Client: The target is a universal stress protein from Cyanobacteriota: MTWLKKKSVLIPIDFSEASYQAIAPAKEYVEELSSLKLIHVLAPLHPADPAAIWGTLSDDERKQKVQEFLTQKLSEMGYEGAQIEVAIGDPANKIIDYSQTVEADLIVMSSHDRKEISRLLLGSVAERVVRLAHCPVLILK

The starting binder is a nanobody, numbered sequentially along its chain: QVQLVESGGGLVQVGGSLRLSCVVSGSDFGDYLIGWYRQAPGKRREMVADILGEDLTFYAGSVKGRFTISRDNAKKTSYLQMNNVKPEDTGVYYCRLEAYGPYWGQGTQVTVSS

Modelled complex:
């Protein structure tokens, strides 16, 4: 049933097991792994730090090393072919920006808290993504 | 709930050493990006070091070669080894765990005296 398939599914990753476990359900929506897009958002280096003078090069190295880490991790999990983006900045804003860049038609995220009482709120990033996204957001518990 | 508790701060002489600890509870600990930040009086909080997984580390230029970040997954603990400390290292040191946005500890004071 092709109308249920998605062409671009975005999966924010925070390196938790729960975030990695979101990939399997997300895969059910796509016909090929290249339709899966993963993003991690790194904190920026502080501007007053002397390394911030090297920051543009140092930021590129940080992004490259994290991308290599995730590439290896996804290969070990059997998801070679999924696309990986590493951004630097505010997590919710970068997730939304990237969702627009890749024309995501679904965002799949974990809620992170299996131990919380069911009335507890989503984490602040997930809540902002749900509020700001221009496509459906699937929150996995 | 995810909780972070720092310890190990105190008074240290210029050129001396100090080891900070951050114990994480309420989550798995495996691959999380864990960092140390610091804030001097009247200044903004700034990054000191990050560790991703077992051994992917990043350092602010001002501490590279002097500080070492590490983790012990069995104890759910990150460490910041501070060697050859300088007066500009004085401040409150915070542990941060990156999980779709940050969790912060309460901080531990480090004071470098001459």

Consultant: The structures and binding effects here may be plausible, but all are computed rather than measured.

Client: True or false: D28G, in the binder's CDR1, strengthens predicted binding.

Consultant: False; predicted binding gets weaker. D28 hydrogen-bonds to the backbone of the target's helical E17, whereas glycine makes no lasting contact. The binder's Y100 also loses its packing against target I13. The aspartate probably helps anchor the loop, and the starting design remains our reference.

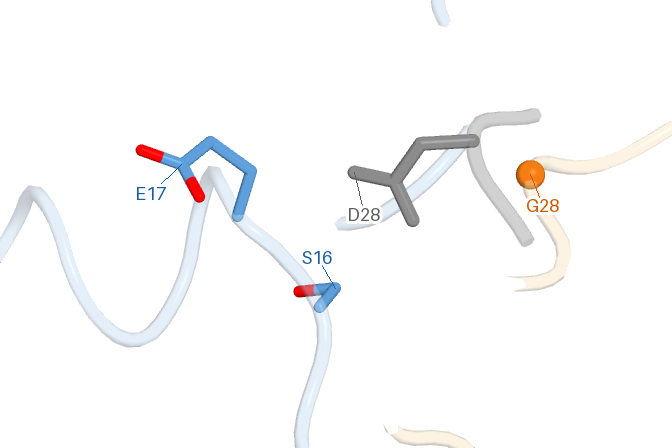
D28G beside target S16 and E17, with the old side chain gray, the new one orange and target residues blue. Only one of the repeated predictions is pictured each time, with dashes for its possible hydrogen bonds; the text goes by what most predictions agree on, which may be fewer bonds.

Client: Weaker or stronger: the binder with F58Y, in CDR2?

Consultant: Weaker, by prediction. F58 lies against the target's R62, while tyrosine rests on L57 instead. The binder's Y32 picks up target F15, but that apparently fails to compensate. The added hydroxyl may suit this patch poorly.

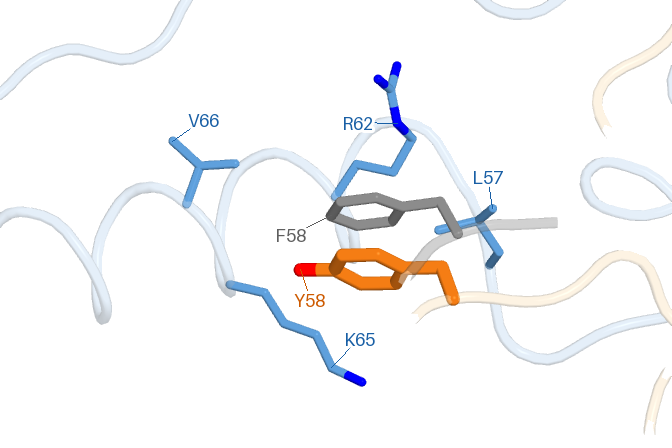
F58Y with target L57, R62, K65 and V66.

Client: Is the F58R variant worth pursuing for binding?

Consultant: No, it is expected to bind worse. The model cannot place this variant reliably, so there are no new contacts to read. Putting a positive charge where phenylalanine touches the target's R62 could cause repulsion, but that is only an inference.

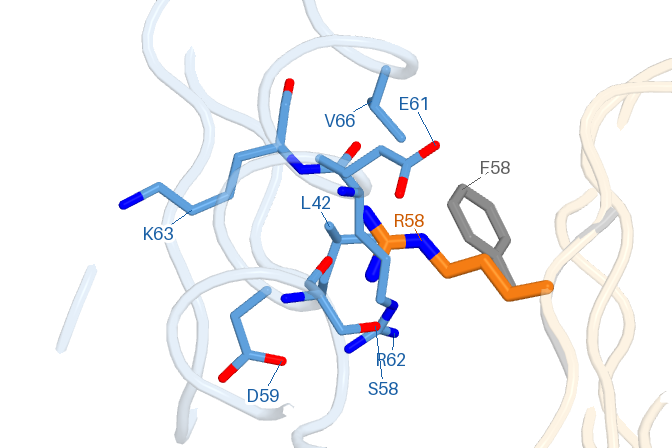
F58R laid onto the earlier design's pose, with target residues including D59, E61, R62 and K63.

Client: Would Y32A, in CDR1, help or hurt the interaction?

Consultant: Help, the prediction says, and it becomes the reference. Y32 packs against target D14 and S16, whereas alanine only grazes F15. Elsewhere, binder D28 now packs against target E17, A99 meets H112 and Y100 hydrogen-bonds to S110, although R45 loses its backbone bond to H46. Removing the ring may let CDR1 and CDR3 settle better.

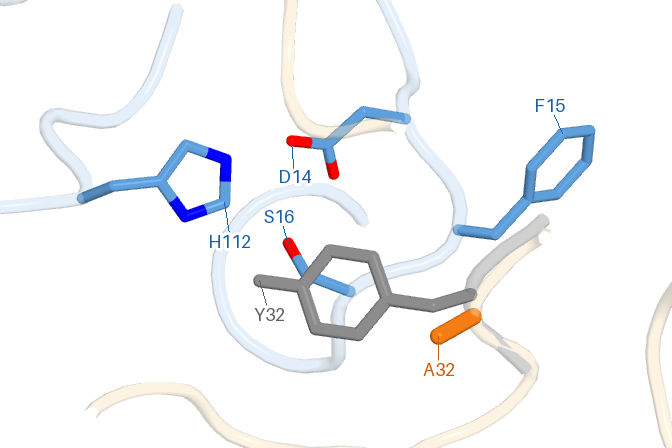
Y32A with target D14, F15, S16 and H112.

Client: Is L33W, next door, likely to be harmful to binding?

Consultant: Yes, likely very harmful. L33 makes a hydrophobic contact with the target's F15, and with tryptophan there is no trustworthy pose. The larger ring may be hard to accommodate in this design, though no contacts are available to confirm that.

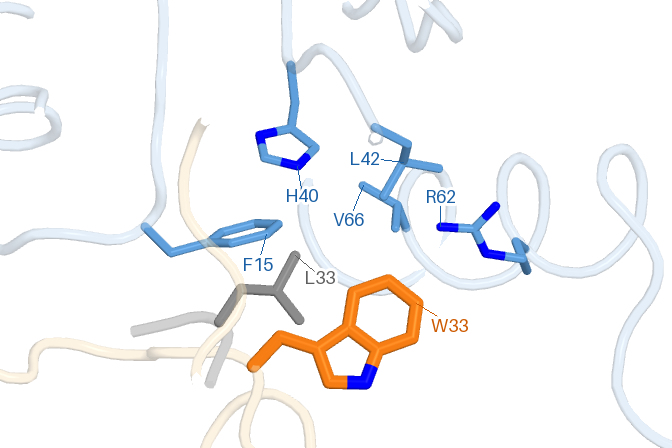
L33W with target F15, H40, L42, R62 and V66.

Client: After G101I, in CDR3, does the binder attach better than before?

Consultant: No, it is predicted to attach less well. Glycine brushes target P91 and V125, and isoleucine only brushes V125. Binder R44 gains contact with target D49, but A99 leaves H112, and Y100 loses both its I13 packing and its S110 hydrogen bond. The branched side chain seems to unsettle its neighbors.

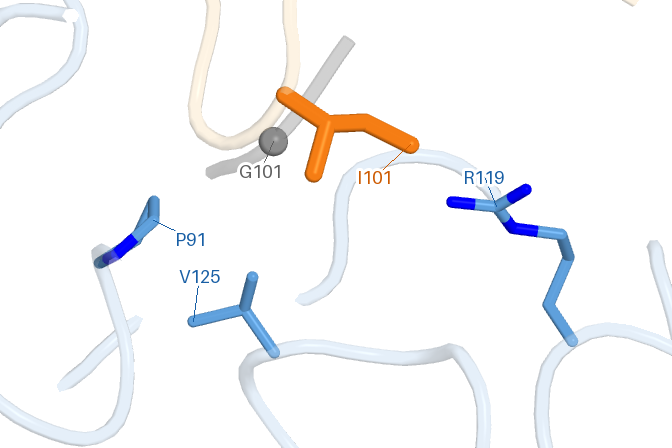
G101I with target P91, R119 and V125.

Client: True or false: G101L strengthens predicted binding.

Consultant: False; it comes out weaker. Leucine makes only glancing contact with target D113 and V125. Binder A99 and Y100 again lose H112 and I13, respectively, and D28 slips off S16. Both substitutions suggest that the loop needs glycine's small size or backbone freedom, so G101 stays.

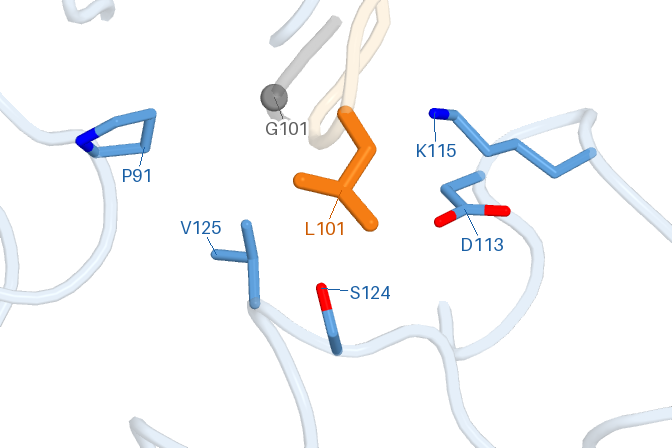
G101L with target P91, D113, K115, S124 and V125.

Client: Weaker or stronger: F58Y, now on the reference carrying Y32A?

Consultant: Much weaker, in the model. Here F58 packs against target L57, R62 and K65, and tyrosine keeps L57 and K65 but loses R62. That contact disappears with tyrosine in both backgrounds, suggesting that the hydroxyl keeps the ring from lying along the arginine's side chain.

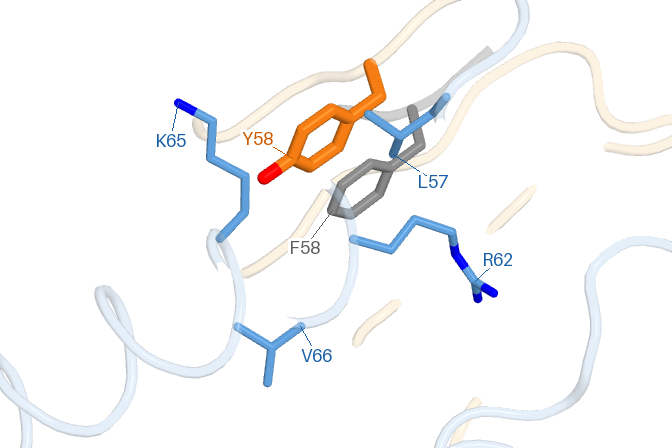
F58Y with target L57, R62, K65 and V66.

Client: Is the F58L variant worth pursuing?

Consultant: Not for binding; the prediction is about unchanged. Leucine keeps target L57 and R62 while giving up K65. This position seems to want a nonpolar side chain, not necessarily an aromatic one. With no gain, the reference keeps F58.

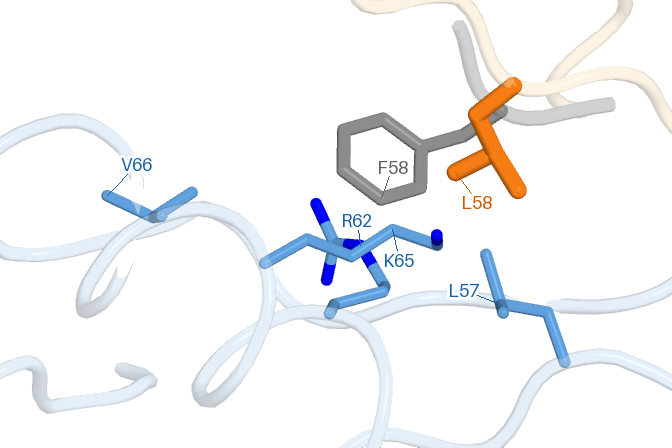
F58L with target L57, R62, K65 and V66.

Client: Would L52Y, also in CDR2, help or hurt?

Consultant: Hurt, and by a large predicted margin. L52 fits against target F15, V66 and F69, a hydrophobic cluster. Tyrosine loses F69, and the binder shifts. Its Y37 reaches target L45, but L33 leaves F15, A99 leaves H112 and Y100 loses its bond to S110. Tyrosine is probably too long or too polar for this spot.

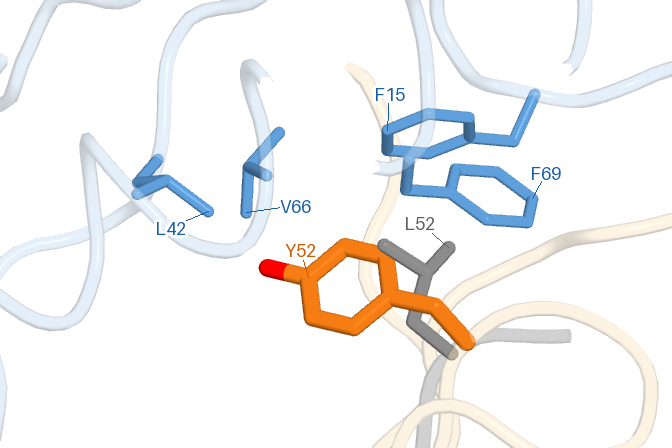
L52Y with target F15, L42, V66 and F69.

Client: Is D28Q+Y100Q likely to be harmful to binding?

Consultant: Yes, likely very harmful. D28 packs against target S16 and E17 and bonds to the backbone of E17 and A18; glutamine merely skims E17. Y100 nestles among target P12, I13, D14, M109, H112 and V125, with hydrogen bonds to P12, D14 and S110; its replacement just grazes D14 and H112. The binder shifts, and its D31 and A99 lose their Y20 bond and H112 contact, respectively. Two apparent anchors go together, so neither change can be blamed alone.

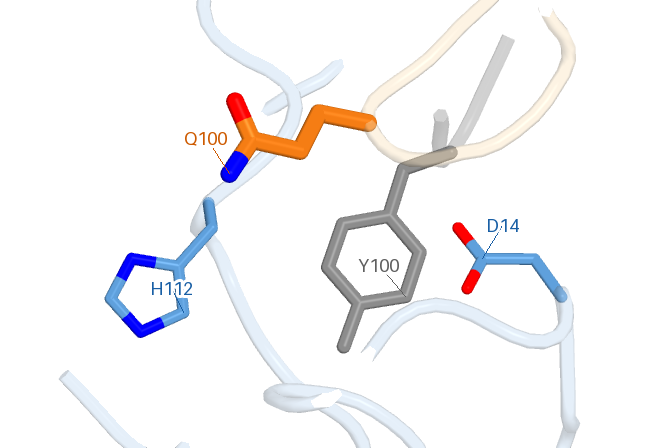
Y100Q with target D14 and H112, the old binder laid onto the new pose.

Client: After L33W+A99L, does the binder attach better than before?

Consultant: Yes, it is predicted to attach better, and this becomes the reference. Position 33 trades target F15 for packing against L42 and V66 and a hydrogen bond to H40, on a strand. L99 touches target H112, as alanine does. Binder A32 gains a backbone-to-backbone bond with F15, while Y100 loses S110 and H112. Since L33W alone fares badly, leucine seems to make the tryptophan workable, but A99L is not tested by itself.

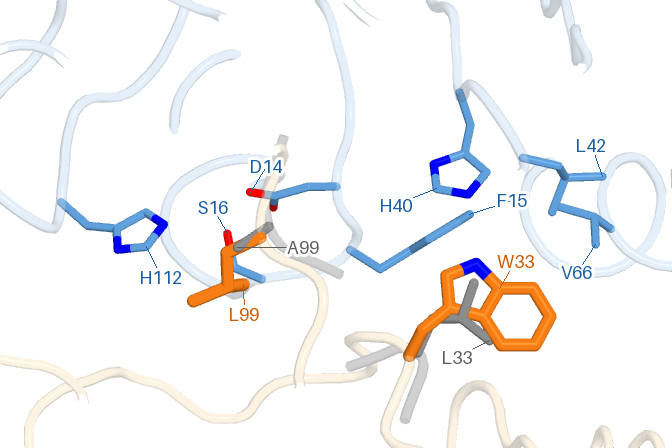
L33W+A99L with target D14, F15, S16, H40, L42, V66 and H112.

Client: True or false: L99G strengthens predicted binding.

Consultant: False; it gets far weaker. Leucine's packing on target H112 gives way to faint contact with D14 and H40, and the pose moves. Binder W33 loses its bond to H40, A32 its bond to F15, and L56 its contact with K65. This supports the idea that bulk at 99 holds the W33 arrangement in place.

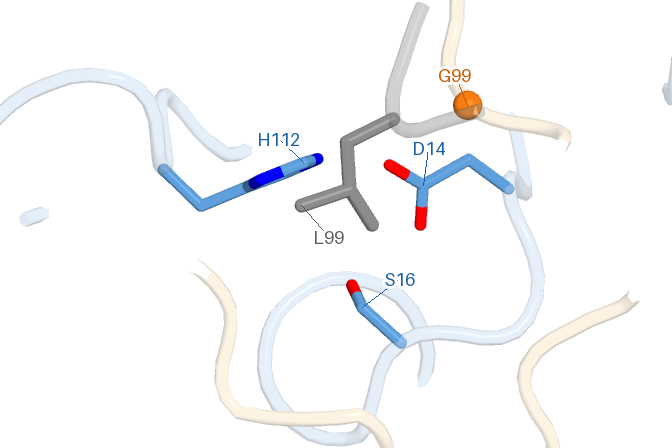
L99G with target D14, S16 and H112.

Client: Weaker or stronger: the binder with L52R+L56V?

Consultant: Far weaker, as computed, and with no dependable pose. In the reference, L52 contacts target F15, V66 and F69, while L56 contacts K65 and V66. Burying a charge in that cluster would be costly, and valine has less reach than leucine, but this step cannot separate the two effects.

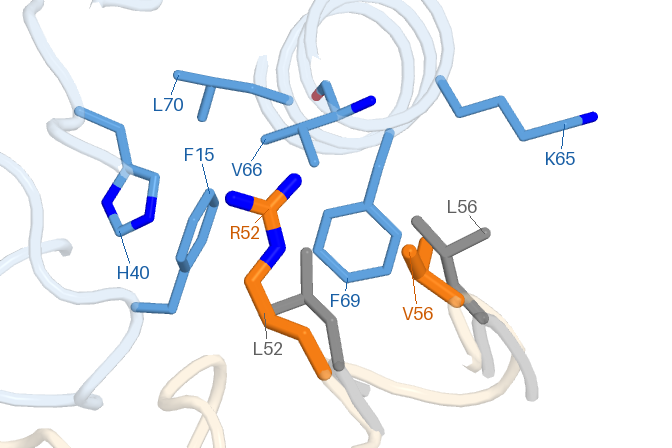
L52R+L56V laid onto the earlier design's pose, with target F15, H40, K65, V66, F69 and L70.

Client: Is the G26Y variant, in CDR1, worth pursuing?

Consultant: Not for binding; it is predicted to be about the same. Glycine has no stable contact with the target, while tyrosine both packs against H112 and hydrogen-bonds to it. The contacts do not explain why that brings no benefit. G26 stays in the reference.

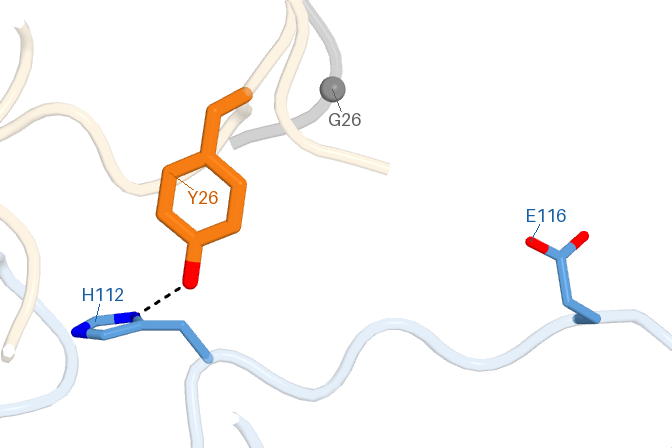
G26Y with target H112 and E116.

Client: Would Y100F help or hurt the interaction?

Consultant: Help, according to the model, so it joins the reference. Both rings pack against target P12, I13, D14 and V125. Tyrosine's hydrogen bond to the I13 backbone goes, but phenylalanine adds packing on M109 and bonds to D14 through its own backbone. This largely hydrophobic pocket appears to value the ring more than the hydroxyl.

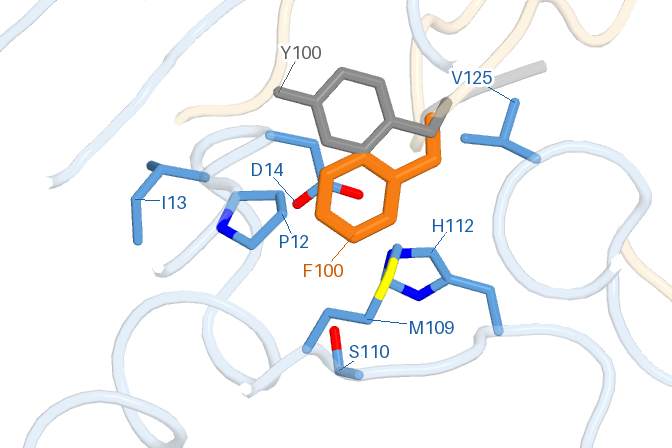
Y100F with target P12, I13, D14, M109, S110, H112 and V125.

Client: Is G53L, in CDR2, likely to be harmful to binding?

Consultant: Yes, likely very harmful. Leucine turns glycine's light touch on target F69 into real packing, and binder Y103 gains R114. However, binder W33 and L52 both lose V66, and D31 loses its hydrogen bond to Y20. The added bulk probably props the neighboring residues away from the target.

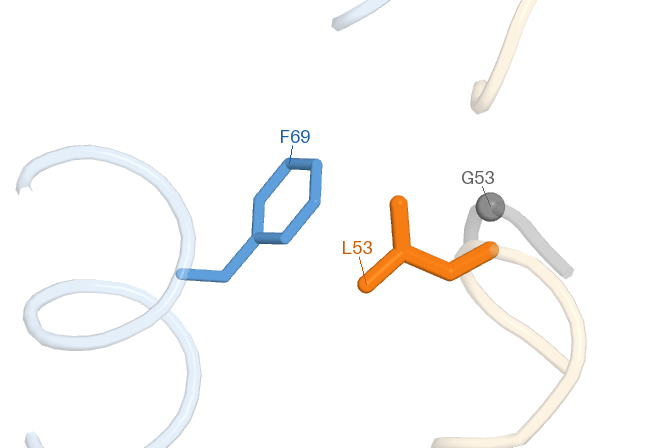
G53L with target F69.

Client: With F100 in place, does the binder attach better after L99G?

Consultant: No, it is predicted to attach far less well. L99 packs against target D14 and H112, whereas glycine scarcely reaches D14. Binder F100 picks up H112 and Q1 picks up E116, but these apparently cannot replace the leucine, which stays.

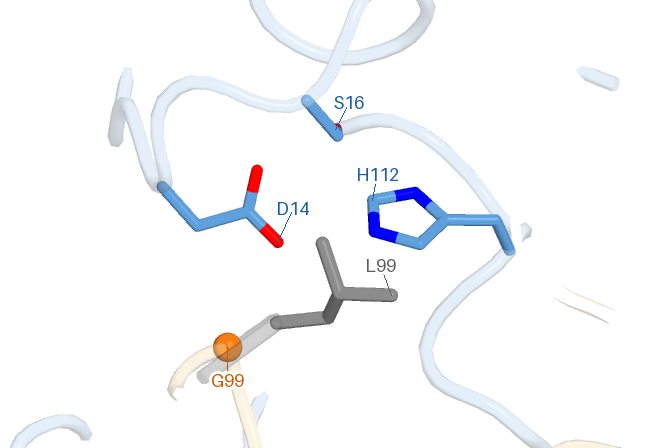
L99G with target D14, S16 and H112.

Client: Which design comes out best overall?

Consultant: The one carrying Y32A+L33W+A99L+Y100F, which has a confidently modelled interface and far better predicted binding than the start: QVQLVESGGGLVQVGGSLRLSCVVSGSDFGDAWIGWYRQAPGKRREMVADILGEDLTFYAGSVKGRFTISRDNAKKTSYLQMNNVKPEDTGVYYCRLELFGPYWGQGTQVTVSS

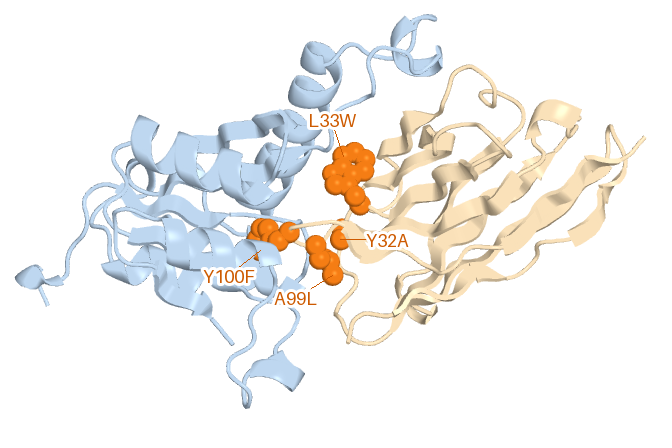
The whole final complex, with the target pale blue, the binder pale orange and side chains that differ from the start as orange spheres.

Client: So what does this target want from a binder?

Consultant: The predictions favor well-fitted hydrophobic side chains with polar anchors alongside. In CDR3, they prefer phenylalanine at 100 for the pocket formed by target P12, I13, M109 and V125. They favor leucine at 99, against D14 and H112, paired with tryptophan at 33, which reaches H40, L42 and V66.

In CDR1, alanine is preferred to tyrosine at 32, where the binder's backbone bonds to target F15. Aspartate suits 28, bonding to the backbone of E17 and A18. Binder D31 bonds to Y20 and forms a salt bridge with K73, though no step changes it. In CDR2, leucine suits 52, against target F15, V66 and F69, with L56 beside K65 and either phenylalanine or leucine at 58.

The predictions argue against bulk at binder positions 53 and 101, tyrosine at 52, tyrosine or arginine at 58, and tryptophan at 33 with only a small residue at 99. They favor a new contact when it leaves the main anchors well seated.